Mutating a minibinder against a DUF6471 domain

Target, a DUF6471 domain-containing protein from Alphaproteobacteria: MANALDMMANITVKGAWMAETEAAASTDTAEWQARAKNLLKAELKRRGVTYAQLVEKLAVIGVHETEPNIRNKIARGSFTAVFLLQVMAAIGAKELRID

Starting binder, 83 residues: MSKKEKINELIEIIKKDPDLTPSDKRSMIRILLDQLNGKKKFSIEDALKAIEDVERDAAKNGKKSSDKGMFAFAAAILIIFSS

Computed backbone of the complex, before any changes:
């Protein structure tokens, strides 16, 4: 009785924890992806860099992407932190005055 | 919310991330603080190394890398670059 009840309680708590964690992680990840997407698009616009130019700039630093792939990654916000940093390097963001 | 306040919030997210090792947290936070305070030129190599360390340390411990922590780090860097 006690062991079965403890096992059921453990399964229920883990199940609820995993469901809540997955939902929270999914929501949190989507929020961060949207924030990163908006920041990246704003920076490209501010610098006047088109996606075609970005492809060329990435190639200069050895990162080979196609324009459709870049467009899809940015539109969906599905890019990695590595990709974000590669874009920053490609657009010449190595030295930034902080105001 | 100011740029500095946004970056401090992202640093707190990194600090509280249970999936980052203390060493990886210190490395990321050091890079962000140095950039925020204008002490060093940004080094993409240092930033990429910090992310590679996170991925290596997670794999060493048989765990998934922290997407939340890595995105918070990269977002903070991008905010530092935006005006």
């Amino acid at each position: 009785m006690a062991n079965a009840l403890d096992m059921m309680a453990n399964i229920t708590v883990k199940g609820a924890w995993m469901a809540e964690t997955e939902a929270a992680a999914s929501t949190d990840t989507a929020e961060w992806q949207a924030r990163a997407k908006n920041l990246l698009k704003a920076e490209l616009k501010r610098r006047g860099v088109t996606y075609a130019q970005l492809v060329e700039k990435l190639a200069v630093i050895g990162v080979h992407e196609t324009e459709p792939n870049i467009r899809n990654k940015i539109a969906r916000g599905s890019f990695t932190a590595v990709f974000l940093l590669q874009v920053m390097a490609a657009i010449g963001a190595k030295e930034l005055r902080i105001d | 919310m100011s740029k500095k306040e946004k970056i401090n919030e992202l640093i707190e997210i990194i600090k509280k991330d249970p999936d980052l090792t203390p060493s990886d947290k210190r490395s990321m936070i050091r890079i962000l603080l140095d950039q925020l305070n204008g002490k060093k030129k940004f080094s993409i190599e240092d930033a990429l190394k910090a992310i590679e360390d996170v991925e290596r340390d997670a794999a060493k411990n048989g765990k998934k890398s922290s997407d939340k922590g890595m995105f918070a780090f990269a977002a903070a860097i991008l905010i530092i670059f935006s005006s």

The target site comprises helical residues D28, T29, W32, Q33, R35, A36, L39, A81, V82, L84, L85, Q86, M88 and A89, and loop residues F79, T80 and L96. All structures and binding outcomes here are computed, not measured.

Every mutation is in the binder. Each candidate is built from and compared with the incumbent, the best design so far, and replaces it only by improving on it. The first incumbent is the starting binder, which has no reliably modelled position on the target.

1. Q: F42 lies in a binder loop, M70 and F71 in helix 4, none with known contacts. Should F42Q+M70L+F71V go into affinity maturation? A: No; it is predicted to undermine binding. Its placement is also uncertain, so contacts offer no explanation.

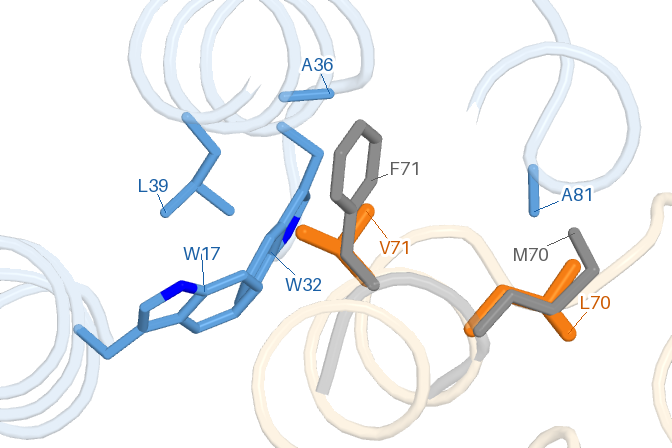
F71V and M70L near target W32, A36 and A81, with the old binder overlaid on the new pose (old side chains gray, new orange, target blue). Here and below, any dashes link polar atoms that lie close in one sampled model; the discussion ignores those that don't recur across predictions.

2. Q: Assume I44H were introduced in helix 3, still without known contacts. Is binding predicted to drop? A: Yes. No dependable pose emerges, though histidine may be too polar for this position.

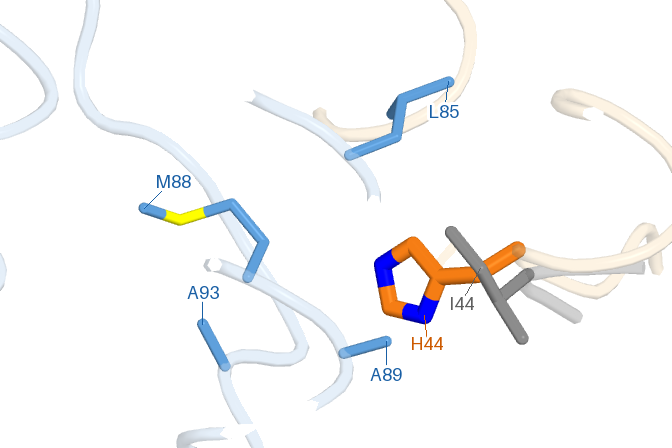
I44H with target L85, M88 and A89.

3. Q: I80, in helix 4, has no established partner. Is binding preserved in the I80L variant? A: Yes, essentially, by prediction. The swap is conservative and the pose stays unresolved.

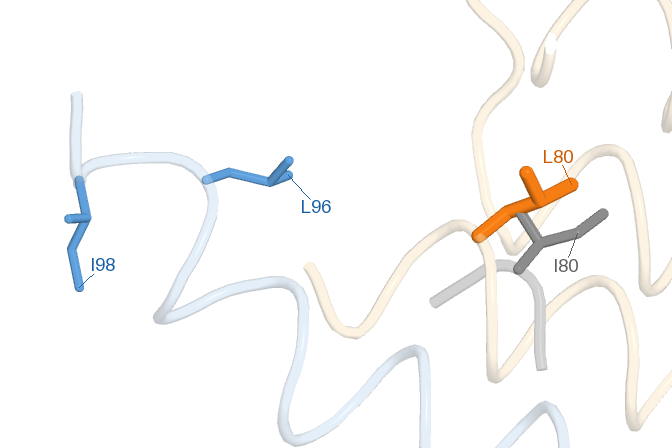
I80L with target L96 and I98.

4. Q: Neighbouring binder residue F81 is likewise unplaced. Should F81L go into maturation? A: Optional; predicted binding is about the same. Removing the ring does not settle the pose.

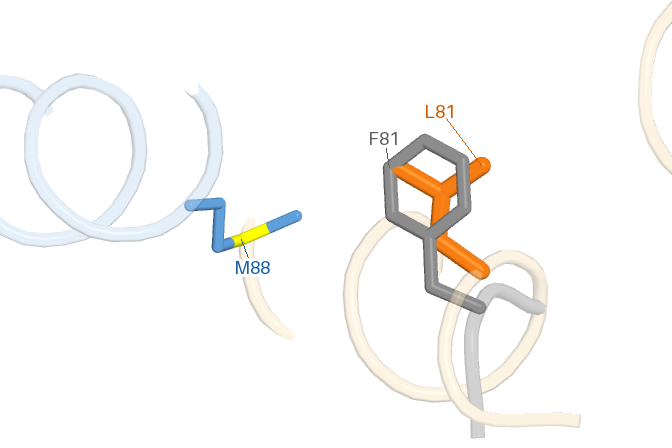
F81L near target M88, with the old binder overlaid on the new pose.

5. Q: Assume L48F were introduced in helix 3, where leucine has no assignable contacts. Is binding predicted to drop? A: No, it stays about level. F48 does rest against target V82, L85 and Q86, but the starting binder remains the incumbent.

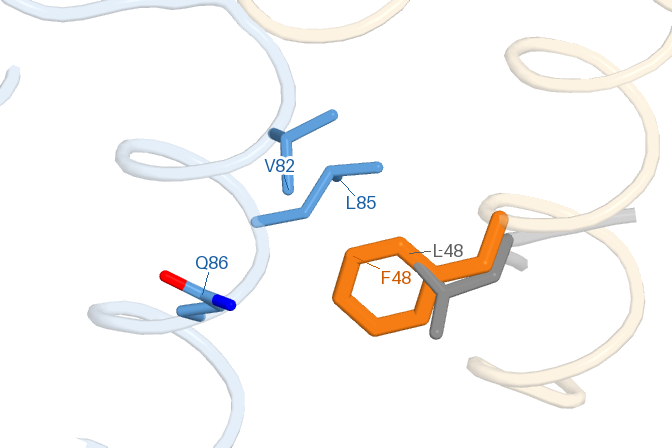
L48F with target V82, L85 and Q86.

6. Q: Neither L48 nor A75, in helix 4, has a defined partner. Is binding preserved in L48I+A75M? A: Preserved and improved, by prediction, and this becomes the incumbent. I48 meets target V82, L85 and Q86, while M75 reaches target W32 and R35. Nonpolar anchors on two helices may steady the binder, though their contributions cannot be separated.

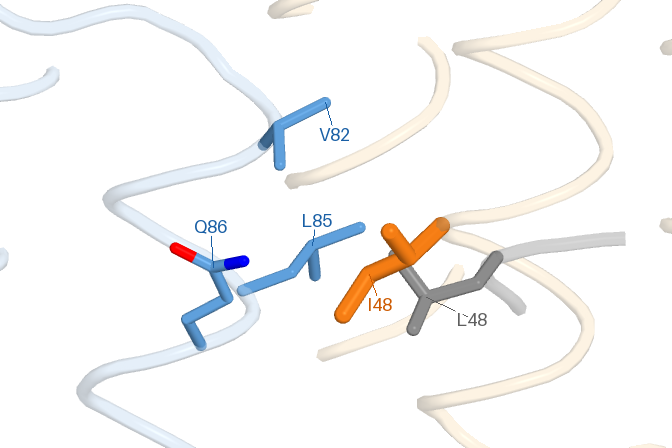
L48I with target V82, L85 and Q86.

7. Q: In helix 3, I51 sits against target A81 and V82; in helix 4, A72 grazes target W32. Should I51W+A72I go into maturation? A: No; it is predicted to undermine binding severely. The reliable pose disappears, perhaps because one or both larger side chains crowd a close fit.

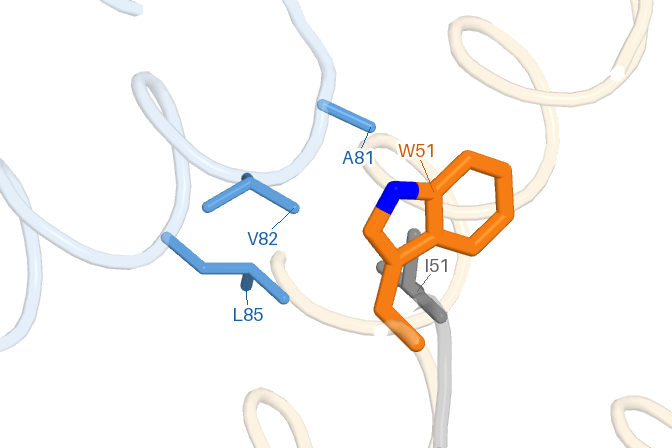
I51W near target A81, V82 and L85, with the variant overlaid on the earlier pose.

8. Q: I13, in helix 1, touches target W32. In helix 4, K68 contacts target W32 and forms a salt bridge with D28, while F71 covers target W32, A36, F79, T80, A81 and L84. Assume I13A+K68I+F71L were introduced. Is binding predicted to drop? A: No, it rises, and all three are carried forward. A13 keeps target W32, I68 lies on D28, T29 and W32, and L71 touches Q33 and A81. The binder shifts, and its E9 forms a salt bridge with target R35. Smaller side chains may allow better seating, but no mutation is isolated.

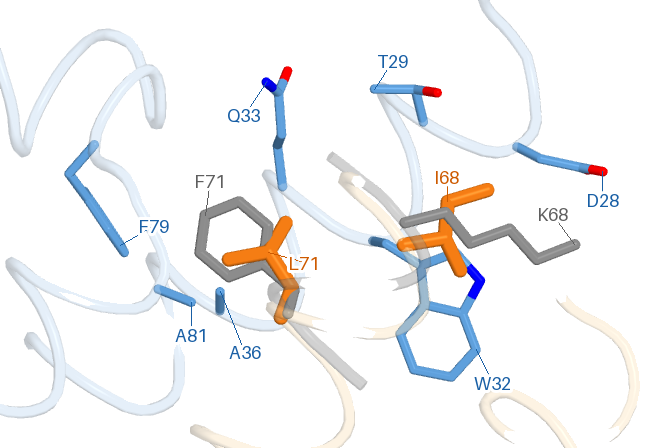
F71L and K68I with target D28, T29, W32, Q33 and A81.

9. Q: L10, in helix 1, leans on target W32. Is binding preserved in L10A? A: It is predicted to improve, giving a new incumbent. A10 only brushes the ring, while binder A72 now meets it and binder L78 reaches target L85. A few other contacts lapse, including binder I79 with target L39. Trimming leucine probably lets helix 4 settle around the tryptophan.

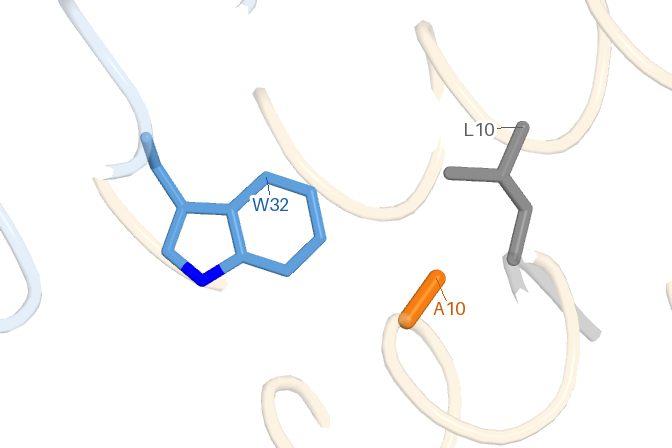
L10A with target W32.

10. Q: A10 skims target W32, and M75 spans target W32, R35, A36 and L39. Should A10V+M75Q go into maturation? A: No; it is predicted to weaken binding. V10 presses on target W32 again, and Q75 loses L39. Renewed crowding or a polar amide on a largely nonpolar patch could be responsible.

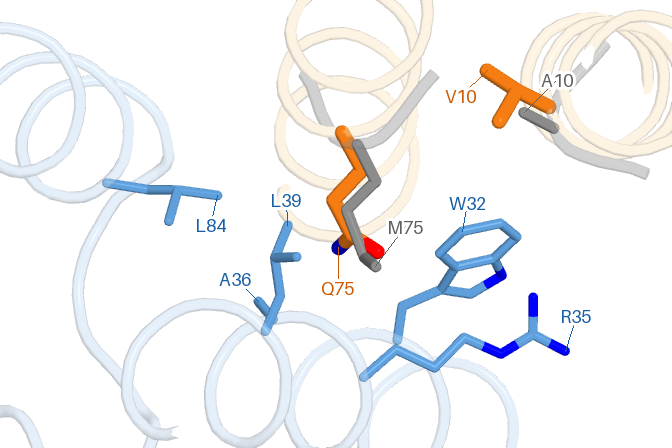
M75Q and A10V with target W32, R35, A36 and L39.

11. Q: I44 contacts target L85, M88 and A89, and M75 bridges target W32, R35, A36 and L39. Assume I44L+M75W were introduced. Is binding predicted to drop? A: Yes. L44 keeps the same partners, but W75 loses target A36 and L39. A rigid ring may fit less well than flexible methionine, although I44L could contribute.

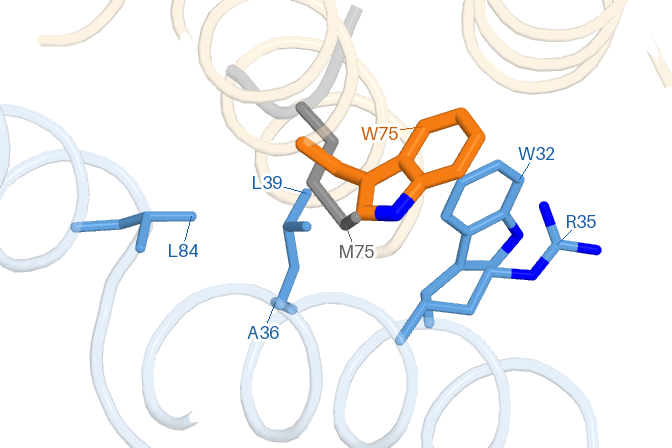
M75W with target W32, R35, A36 and L39.

12. Q: A72 and M75 both touch target W32, with M75 extending to R35, A36 and L39. Is binding preserved in A72R+M75R? A: No, predicted binding is greatly reduced. The binder can no longer be placed reliably. Two long, positive side chains near target R35 plausibly bring both crowding and repulsion.

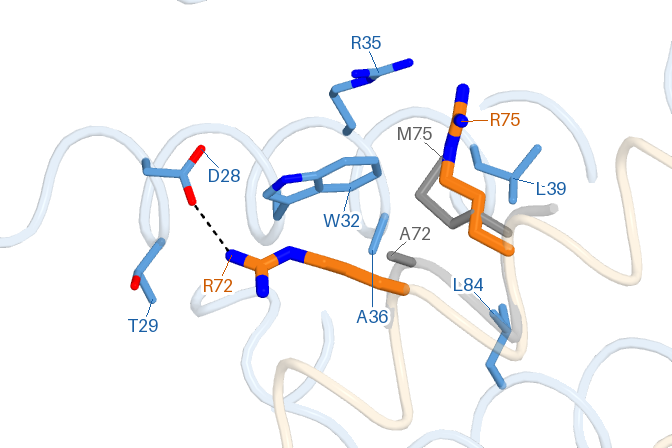
M75R and A72R with target W32, R35, A36 and L39.

13. Q: Loop residue S43 has no consistent partner, I68 lies on target D28, T29 and W32, and L71 on target W32, Q33 and A81. Should S43L+I68K+L71W go into maturation? A: No; the predicted loss is large. L43 stays unengaged, K68 restores the salt bridge to target D28, and W71 adds target A36, F79 and T80. The pose shifts, so the bulky ring may be displacing the binder despite its broader contact.

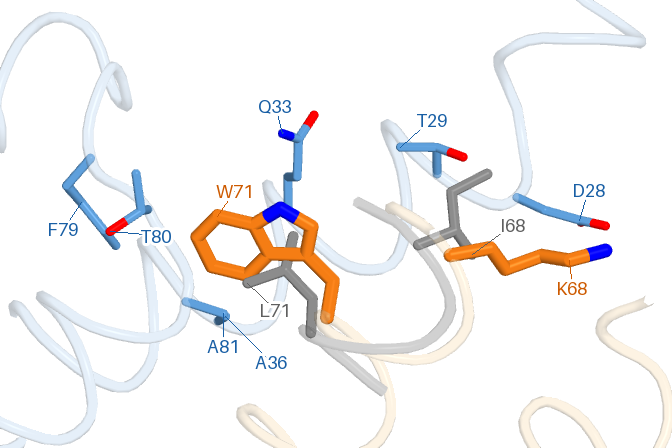
L71W and I68K with target D28, Q33, A36, F79 and T80.

14. Q: I68 rests on target D28, T29 and W32, while M70 grazes target A81. Assume I68Q+M70L were introduced. Is binding predicted to drop? A: No, it rises, and this becomes the incumbent. Q68 keeps target D28 and T29, and L70 still only grazes A81. The pose shifts, bringing binder I48 against target V82. A neutral amide may suit this polar edge, though M70L could also contribute.

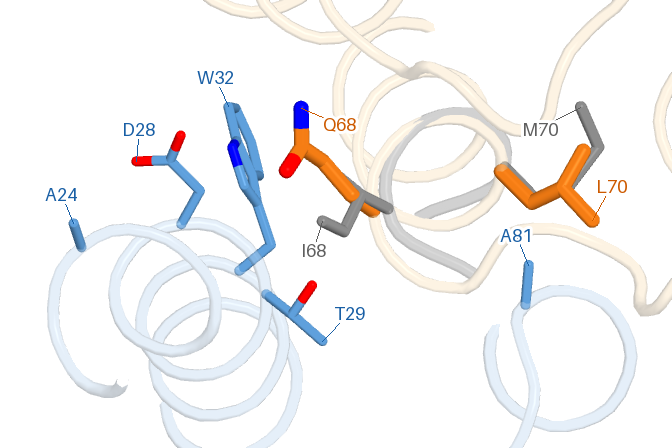
I68Q and M70L with target D28, T29, W32 and A81.

15. Q: Binder M28, in helix 2, has no lasting target contact. Loop residue D67 brushes target T29 and Q33, and binder F81 lies against target L96. Is binding preserved in M28L+D67Q+F81I? A: Preserved and improved, by prediction; all three are kept. In an adjusted pose, Q67 rests on target T29 and hydrogen-bonds to Q33. Binder L28 remains unengaged, and I81 only skims target L96. The hydrogen bond is a plausible cause, but is not tested alone.

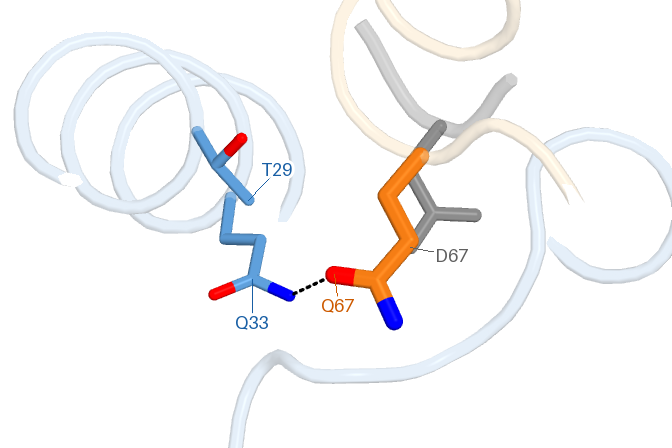
D67Q with target T29 and Q33.

16. Q: I48 contacts target L85 and Q86, Q68 target D28 and W32, and A72 target W32. Should I48W+Q68R+A72Y go into maturation? A: No; predicted binding falls sharply. W48 adds target V82, R68 forms a salt bridge with D28, and Y72 hydrogen-bonds to W32. However, the binder moves: its Q67 loses the hydrogen bond, its A13 leaves target W32, and its K41 nears the like-charged target R97. Added bulk probably forces a poorer fit.

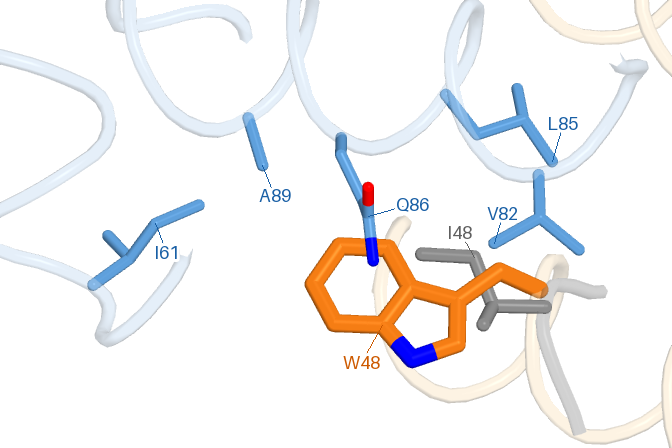
I48W with target V82, L85 and Q86.

17. Q: I51 sits against target A81 and V82. Assume I51L were introduced. Is binding predicted to drop? A: No, it stays about level, and the incumbent stands. L51 adds target L85, while binder Q68 loses target W32. Either similarly sized aliphatic side chain appears to fit.

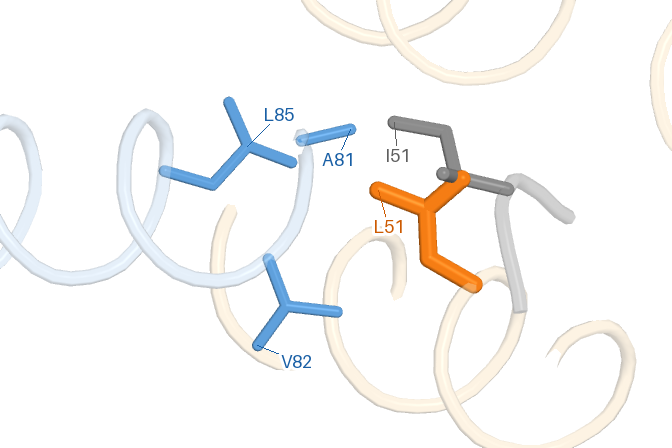
I51L with target A81, V82 and L85.

The best design is candidate 15, with a confidently modelled interface and far better predicted binding than the start. It carries L10A+I13A+M28L+L48I+D67Q+K68Q+M70L+F71L+A75M+F81I.

Final binder: MSKKEKINEAIEAIKKDPDLTPSDKRSLIRILLDQLNGKKKFSIEDAIKAIEDVERDAAKNGKKSSQQGLLAFAMAILIIISS

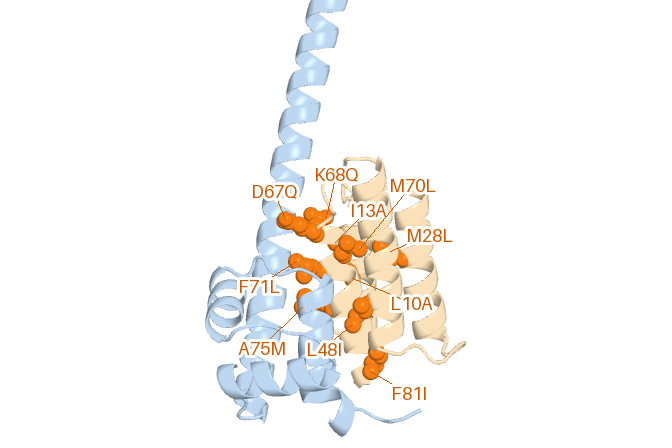
The final complex, with the target pale blue, the binder pale orange and side chains changed from the start as orange spheres.

The predictions favor medium-sized nonpolar side chains on the target surface formed by A81, V82, L84, L85, M88 and A89. Binder I44, I48, I51 (or L51) and L78 cover it, helped by the small A74. Around target W32, they favor alanine at binder positions 10, 13 and 72, leucine at 71, and methionine at 75, reaching to target A36 and L39. At the polar rim, they favor binder E9 opposite target R35, with neutral Q67 and Q68 near target D28, T29 and Q33.

The predictions disfavor candidates with tryptophan at binder positions 48, 51, 71 or 75, anything larger than alanine at 72, or polar side chains at 44 or 75. A positive charge at 68 appears unnecessary despite its salt bridge. Most of these preferences come from combined mutations, so they remain inferences, but a close fit seems to matter more than additional contacts.